# Shaping a nanobody against adenylyl-sulfate kinase

The surface this nanobody covers on bacterial adenylyl-sulfate kinase combines a helical patch, rich in hydrophobic side chains, with neighbouring loops that expose backbone groups. All structures and outcomes here are computed predictions, and real binding may differ.

Target sequence: MAAARGFTLWFTGLSGAGKSTLASRVSAELVERGLLVEQLDGDVVRTHLSKGLGFSKEDRDANIERIGWVASRLTRAGAAVVVSAISPFAEARGRARAMVSEHGTFVEIHVATPLETCVERDVKGLYKRALAGEIADFTGVSSPYEEPEQPELRLDTSGMTPEESTARVLARLAELSLLPAPPSP

Starting nanobody: QVQLQESGGGLVQAGGSLRLSCAASGRGGILLNMAWFRQTPGKEREFVAAIIWQYGFALYADSVKGRLTISRGNAKNTVSLQMNVLKPDDTAVYYCAAYLYSGGVTTRYWGQGTQVTVSS

Numbering runs sequentially along each chain rather than by an antibody scheme. Mutations are always in the nanobody, whose binding loops are CDR1, CDR2 and CDR3. Each trial is compared with the current lead, the best design so far.

## Trial 1: lysine in place of Leu32

Problem: Leu32, in CDR1, lies against the target loop from Val141 to Pro144. Does this mutation cost any predicted binding?

Solution: Yes, a great deal. No reliable complex emerges, probably because a charge is costly to bury against this uncharged loop.

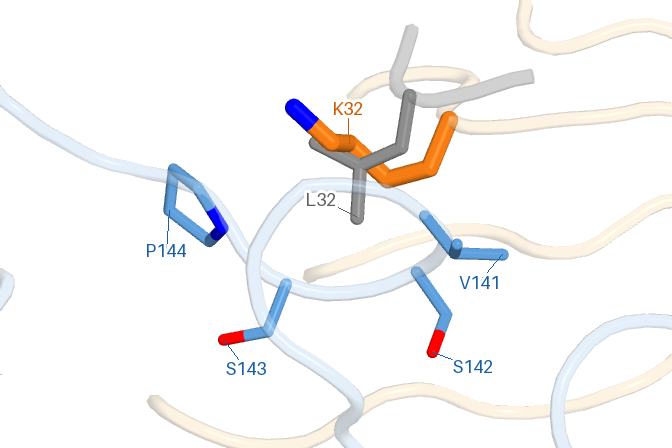
Lysine in place of Leu32 near target Val141 to Pro144, with the old side chain gray, the new one orange and target residues blue. Each close-up shows one of several predicted models, with close polar atoms joined by dashes; the discussion ignores those that don't recur across predictions.

## Trial 2: threonine in place of Leu32, tyrosine in place of Phe57

Problem: Leu32 covers that loop, while Phe57 in CDR2 touches the target's helical Leu115, Glu116 and Val119. Choose a label for the predicted effect: beneficial, detrimental or neutral.

Solution: Detrimental. Thr32 reaches only target Ser142 and Tyr57 only Glu116, while the nanobody's Asn33 loses its hydrogen bond to target Val141. Thinner hydrophobic coverage may be responsible.

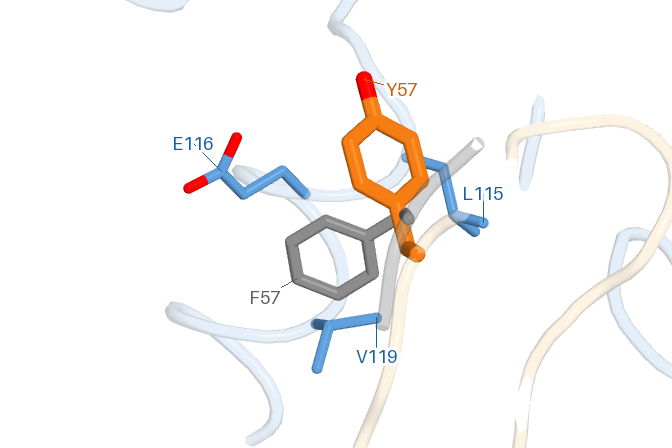
Tyrosine in place of Phe57, with target Leu115, Glu116 and Val119.

## Trial 3: aspartate in place of Leu59, tyrosine in place of Thr106

Problem: Leu59 in CDR2 rests on target Val119 and Leu131; Thr106 in CDR3 hydrogen-bonds to the backbone of target Ser142. Is this variant expected to hold on as well as before?

Solution: No, less well, and its placement is uncertain. A short carboxylate may suit the hydrophobic patch poorly, or tyrosine may be too large to keep the hydrogen bond.

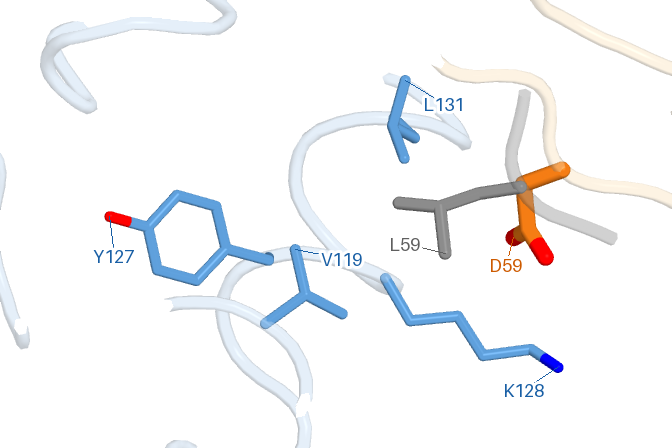
Aspartate in place of Leu59, with target Val119, Tyr127, Lys128 and Leu131.

## Trial 4: valine in place of Phe57, serine in place of Thr106

Problem: Phe57 spans target Leu115, Glu116 and Val119, and Thr106 both touches and hydrogen-bonds to target Ser142. Is the modelled interaction likely to be reinforced?

Solution: Yes, and this becomes the current lead. Val57 keeps Leu115 and Glu116, and Ser106 keeps the hydrogen bond. Smaller side chains may seat more easily, but the contacts, which shrink, do not explain the gain.

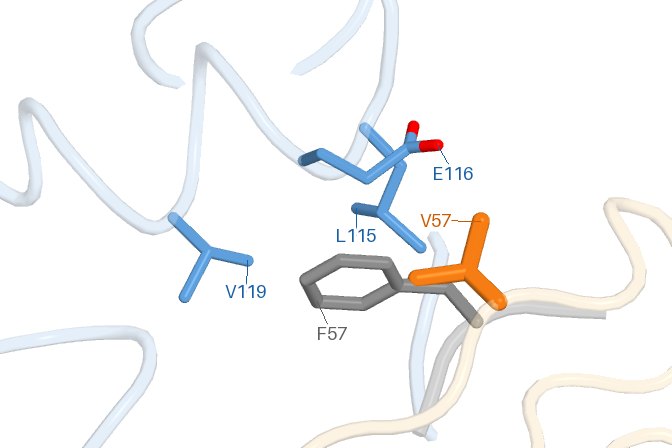
Valine in place of Phe57, with target Leu115, Glu116 and Val119.

## Trial 5: tryptophan in place of Gln54, histidine in place of Arg108

Problem: Gln54 in CDR2 hydrogen-bonds to the backbone of target Tyr145; Arg108 in CDR3 grazes target Gly133. Is there a cost in predicted binding?

Solution: Yes, a large one, with no dependable binding geometry. Both mutations trade flexible polar chains for rings, which may be unable to reach the target backbone.

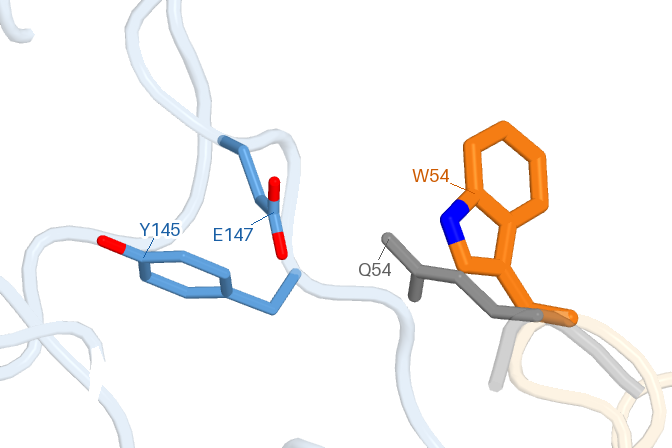
Tryptophan in place of Gln54, with target Tyr145 and Glu147.

## Trial 6: isoleucine in place of Asn33, histidine in place of Tyr99

Problem: Asn33 in CDR1 hydrogen-bonds to the backbone of target Val141, and Tyr99 in CDR3 leans on target Ser142. Is the predicted effect beneficial, detrimental or neutral?

Solution: Strongly detrimental. Both new residues touch the same partners, but isoleucine's side chain cannot hydrogen-bond. That loss is a plausible cause, though histidine may contribute.

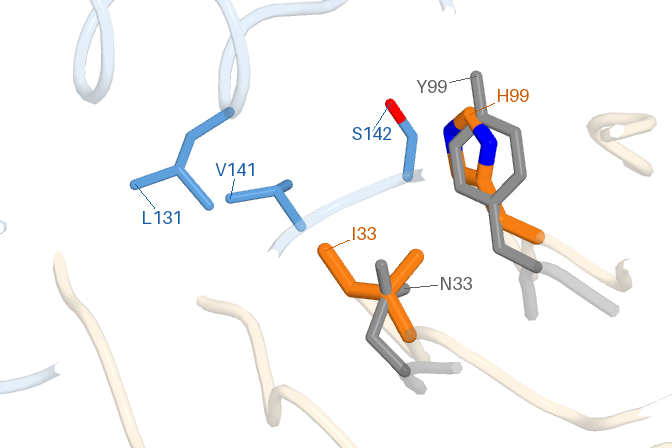
Isoleucine in place of Asn33 and histidine in place of Tyr99, with target Leu131, Val141 and Ser142.

## Trial 7: phenylalanine in place of Leu32, tyrosine in place of Gly104

Problem: Leu32 now touches target Ser142 to Pro144, and Gly104 in CDR3 brushes target Lys57. Does the variant hold on as well in the prediction?

Solution: No, less well. Phe32 spreads across target Gly140 to Pro144, and Tyr104 meets target Lys57 and Phe89. However, the nanobody's Tyr101 loses Phe89, suggesting that added bulk displaces existing packing.

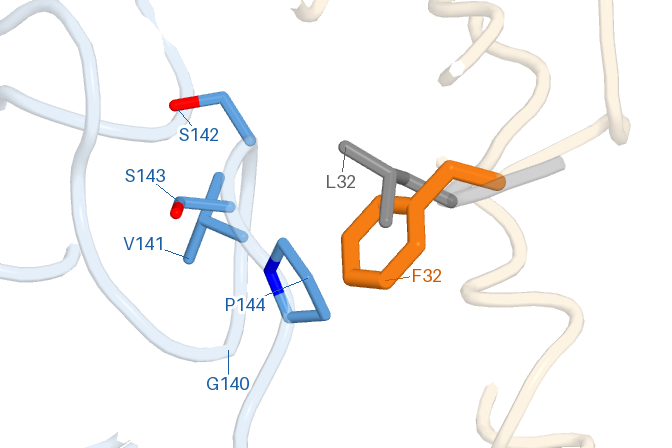
Phenylalanine in place of Leu32, with target Gly140 to Pro144.

## Trial 8: isoleucine in place of Tyr55, proline in place of Leu59

Problem: In CDR2, Tyr55 sits on target Leu115, and Leu59 on target Val119 and Leu131. Are these mutations likely to reinforce the computed interaction?

Solution: No, they likely undermine it severely, leaving no credible complex. An aromatic ring is lost, and proline may distort the backbone.

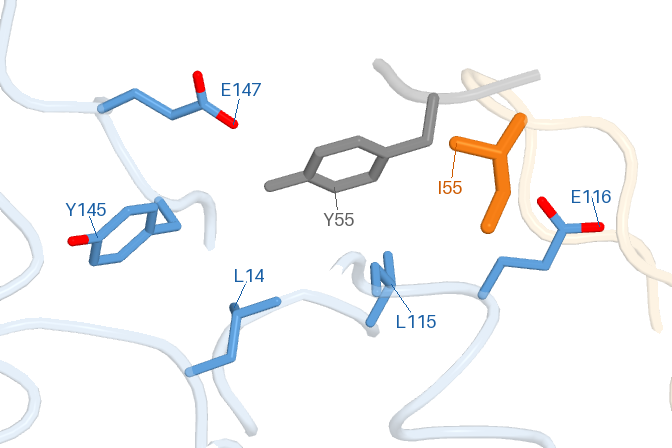
Isoleucine in place of Tyr55, with target Leu14, Leu115, Glu116, Tyr145 and Glu147.

## Trial 9: leucine in place of Tyr101, arginine in place of Ser106

Problem: Tyr101 in CDR3 contacts target Phe89 and Pro144, while Ser106 hydrogen-bonds to target Ser142. Does predicted binding pay a price?

Solution: Yes, a heavy one, and the nanobody cannot be placed reliably. Leucine lacks a flat face for those target rings, and arginine may not fit where serine does.

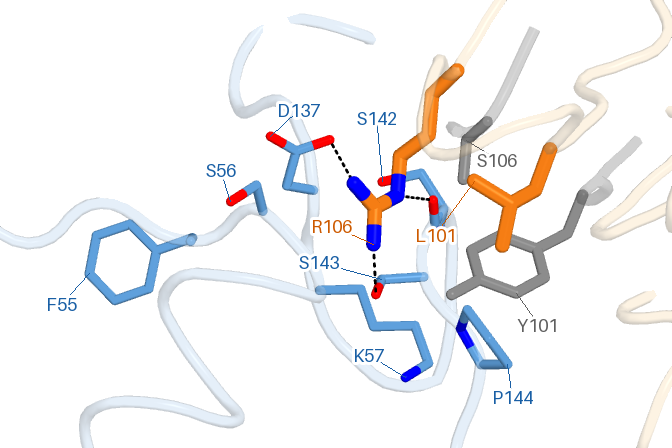
Leucine in place of Tyr101 and arginine in place of Ser106, with target residues including Lys57, Asp137, Ser142 and Pro144.

## Trial 10: glutamate in place of Tyr55, glycine in place of Tyr101

Problem: These tyrosines cover target Leu115 and target Phe89 and Pro144, respectively. Which label fits the prediction: beneficial, detrimental or neutral?

Solution: Detrimental, by a wide margin. No convincing arrangement is found, probably because removing both rings strips packing from separate parts of the site.

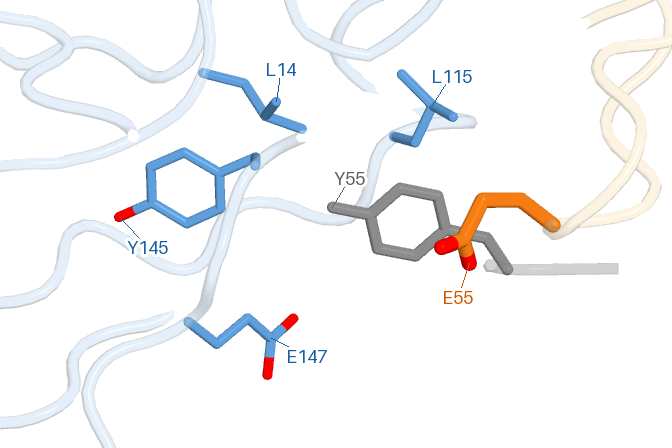
Glutamate in place of Tyr55, with target Leu14, Leu115, Tyr145 and Glu147.

## Trial 11: leucine in place of Tyr55

Problem: Tyr55 rests against target Leu115. With this mutation alone, is the nanobody expected to hold on as well?

Solution: No, far less well, and its position is unresolved. Hydrophobicity alone apparently cannot replace tyrosine's shape and hydroxyl.

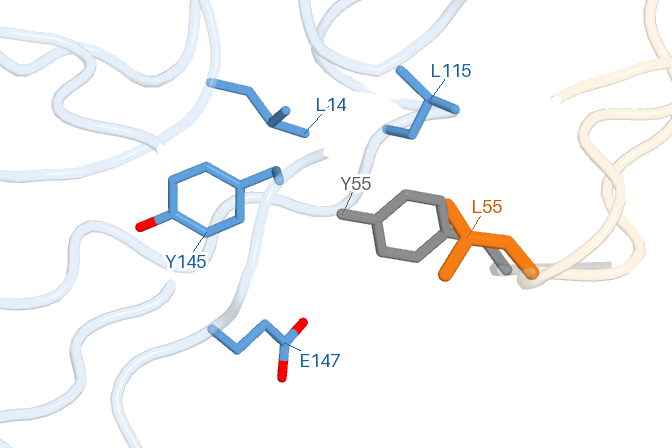
Leucine in place of Tyr55, with target Leu14, Leu115, Tyr145 and Glu147.

## Trial 12: leucine in place of Ile52, glutamate in place of Leu59

Problem: Ile52 in CDR2 touches target Leu115, and Leu59 touches target Val119 and Leu131. Is the modelled interaction likely to be reinforced?

Solution: No, likely left about as it is, so the current lead stays. Leu52 keeps Leu115 and adds target Val141. Glu59 retains both partners, perhaps because its longer chain, unlike aspartate's, can pack while holding the charge clear.

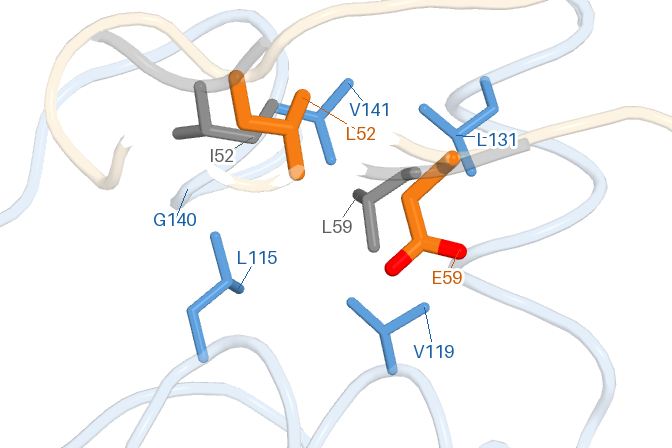
Leucine in place of Ile52 and glutamate in place of Leu59, with target Leu115, Val119, Leu131 and Val141.

## Trial 13: glutamine in place of Ile52, isoleucine in place of Leu59

Problem: Ile52 and Leu59 again start on target Leu115, Val119 and Leu131. Does this pair cost any predicted binding?

Solution: Yes, it does. The old contacts survive, Gln52 hydrogen-bonds to the backbone of target Gly140, and Ile59 adds target Lys128. These gains leave the decline unexplained, although burying a polar amide could be costly.

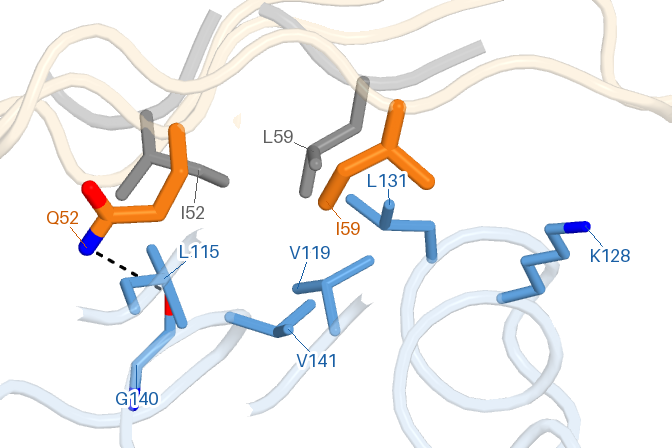
Glutamine in place of Ile52 and isoleucine in place of Leu59, with target Leu115, Val119, Lys128, Leu131 and Gly140.

## Trial 14: lysine in place of Gln54, phenylalanine in place of Tyr101

Problem: Gln54 hydrogen-bonds to the backbone of target Tyr145, and Tyr101 meets target Phe89 and Pro144. Label the predicted effect beneficial, detrimental or neutral.

Solution: Beneficial, and both mutations enter the current lead. Lys54 keeps the hydrogen bond and adds a salt bridge to target Glu147. Phe101 keeps both partners and gains target Lys57. Charge pairing, ring packing or both may account for the gain.

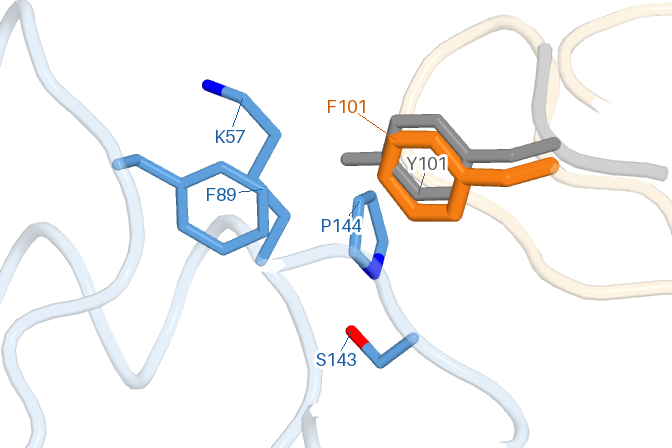
Phenylalanine in place of Tyr101, with target Lys57, Phe89, Ser143 and Pro144.

## Trial 15: phenylalanine in place of Tyr55

Problem: Tyr55 lies on target Leu115. Without its hydroxyl, is the nanobody predicted to hold on as well?

Solution: No, less well. Phe55 still touches Leu115, so the contacts give no clear reason. The hydroxyl may help through nearby target Glu147, to which it hydrogen-bonds in trial 13.

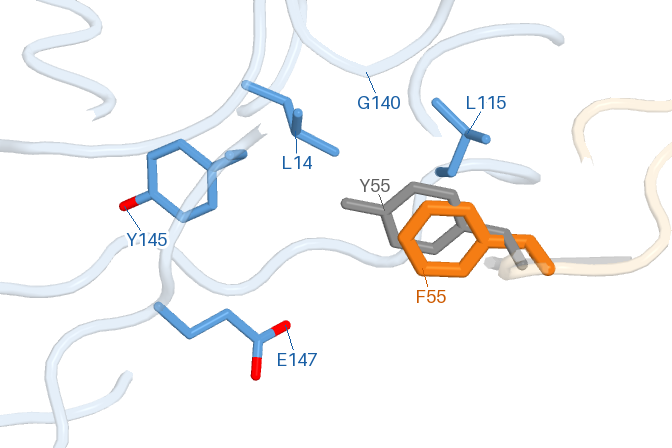
Phenylalanine in place of Tyr55, with target Leu14, Leu115, Tyr145 and Glu147.

## Trial 16: aspartate in place of Tyr99

Problem: Tyr99 presses against target Ser142. Is this mutation likely to reinforce the computed interaction?

Solution: Yes, and it joins the current lead. Asp99 makes only glancing contact with Ser142, so the benefit may be indirect, perhaps through the shape or charge of CDR3.

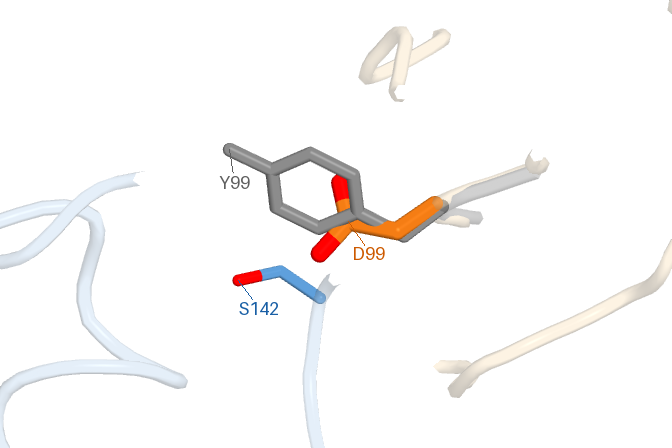
Aspartate in place of Tyr99, with target Ser142.

## Trial 17: glutamine in place of Lys54, tyrosine in place of Asp99

Problem: Lys54 engages target Tyr145 and Glu147, while Asp99 skims target Ser142. Does restoring the starting residues cost predicted binding?

Solution: Yes, some is lost. Gln54 keeps the backbone hydrogen bond but not the salt bridge, and Tyr99 packs against Ser142 again. The bridge may matter, but reversing trial 16 could alone explain the drop.

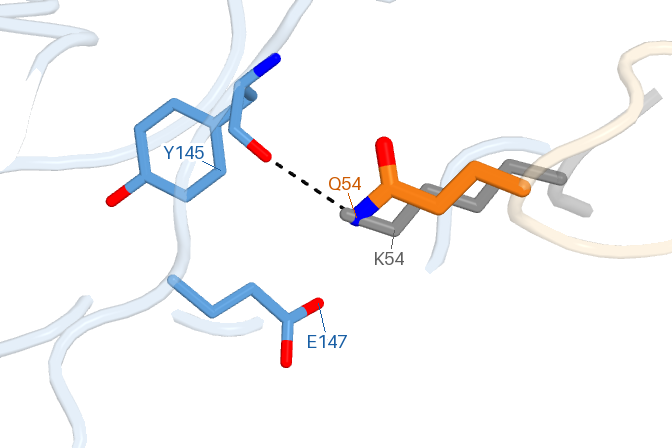
Glutamine in place of Lys54, with target Tyr145 and Glu147.

## Trial 18: serine in place of Asp99, tyrosine in place of Arg108

Problem: Asp99 scarcely meets target Ser142, and Arg108 now hydrogen-bonds to the backbone of target Leu131. Is the predicted effect beneficial, detrimental or neutral?

Solution: Sharply detrimental. Ser99 and Tyr108 only graze those partners, and several contacts with target Lys128 vanish, despite new hydrogen bonds to target Lys57 and Asp137. Losing arginine's bond, aspartate's charge or both may shift the nanobody.

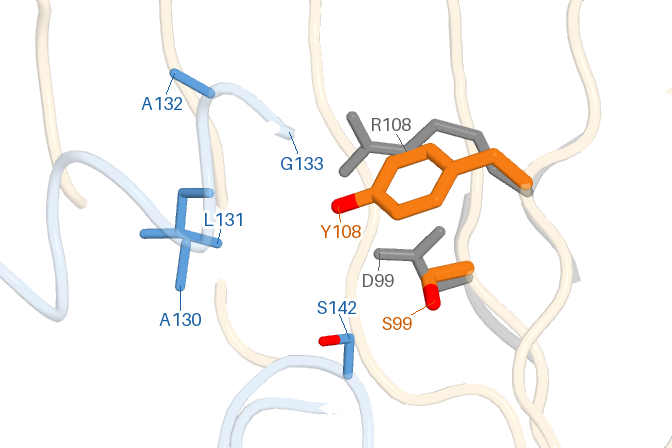
Serine in place of Asp99 and tyrosine in place of Arg108, with target Ala130 to Gly133 and Ser142.

## What this target wants

The best design comes from trial 16 and carries Lys54, Val57, Asp99, Phe101 and Ser106. It is predicted to bind far better than the start, with a confidently modelled interface.

Final nanobody: QVQLQESGGGLVQAGGSLRLSCAASGRGGILLNMAWFRQTPGKEREFVAAIIWKYGVALYADSVKGRLTISRGNAKNTVSLQMNVLKPDDTAVYYCAADLFSGGVSTRYWGQGTQVTVSS

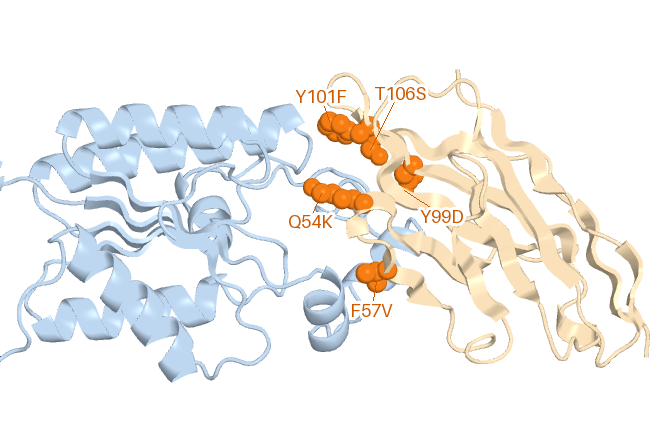
The final complex, with the target pale blue, the nanobody pale orange and side chains that differ from the start as orange spheres.

On the target's helical patch, the predictions favor aliphatic residues at nanobody positions 52, 57 and 59, covering target Leu115, Val119 and Leu131, although glutamate at 59 is tolerated alongside Leu52. Position 55 is best kept as tyrosine. In the framework, Phe37 and Phe47 cover target Ala132, and Asp62 pairs with target Lys128.

Along the loops, they favor leucine at 32, an aromatic ring at 101 against target Phe89 and Pro144, and aspartate at 99. The nanobody's Asn33, Lys54, Ser106 and Arg108 supply hydrogen bonds to the target backbone, with Lys54 also pairing with target Glu147.

They disfavor lysine at 32, removing the rings at 55 or 101, and bulky or nonpolar replacements for those hydrogen-bonding residues, though much of this evidence comes from paired mutations. Extra contacts alone do not ensure better predicted binding.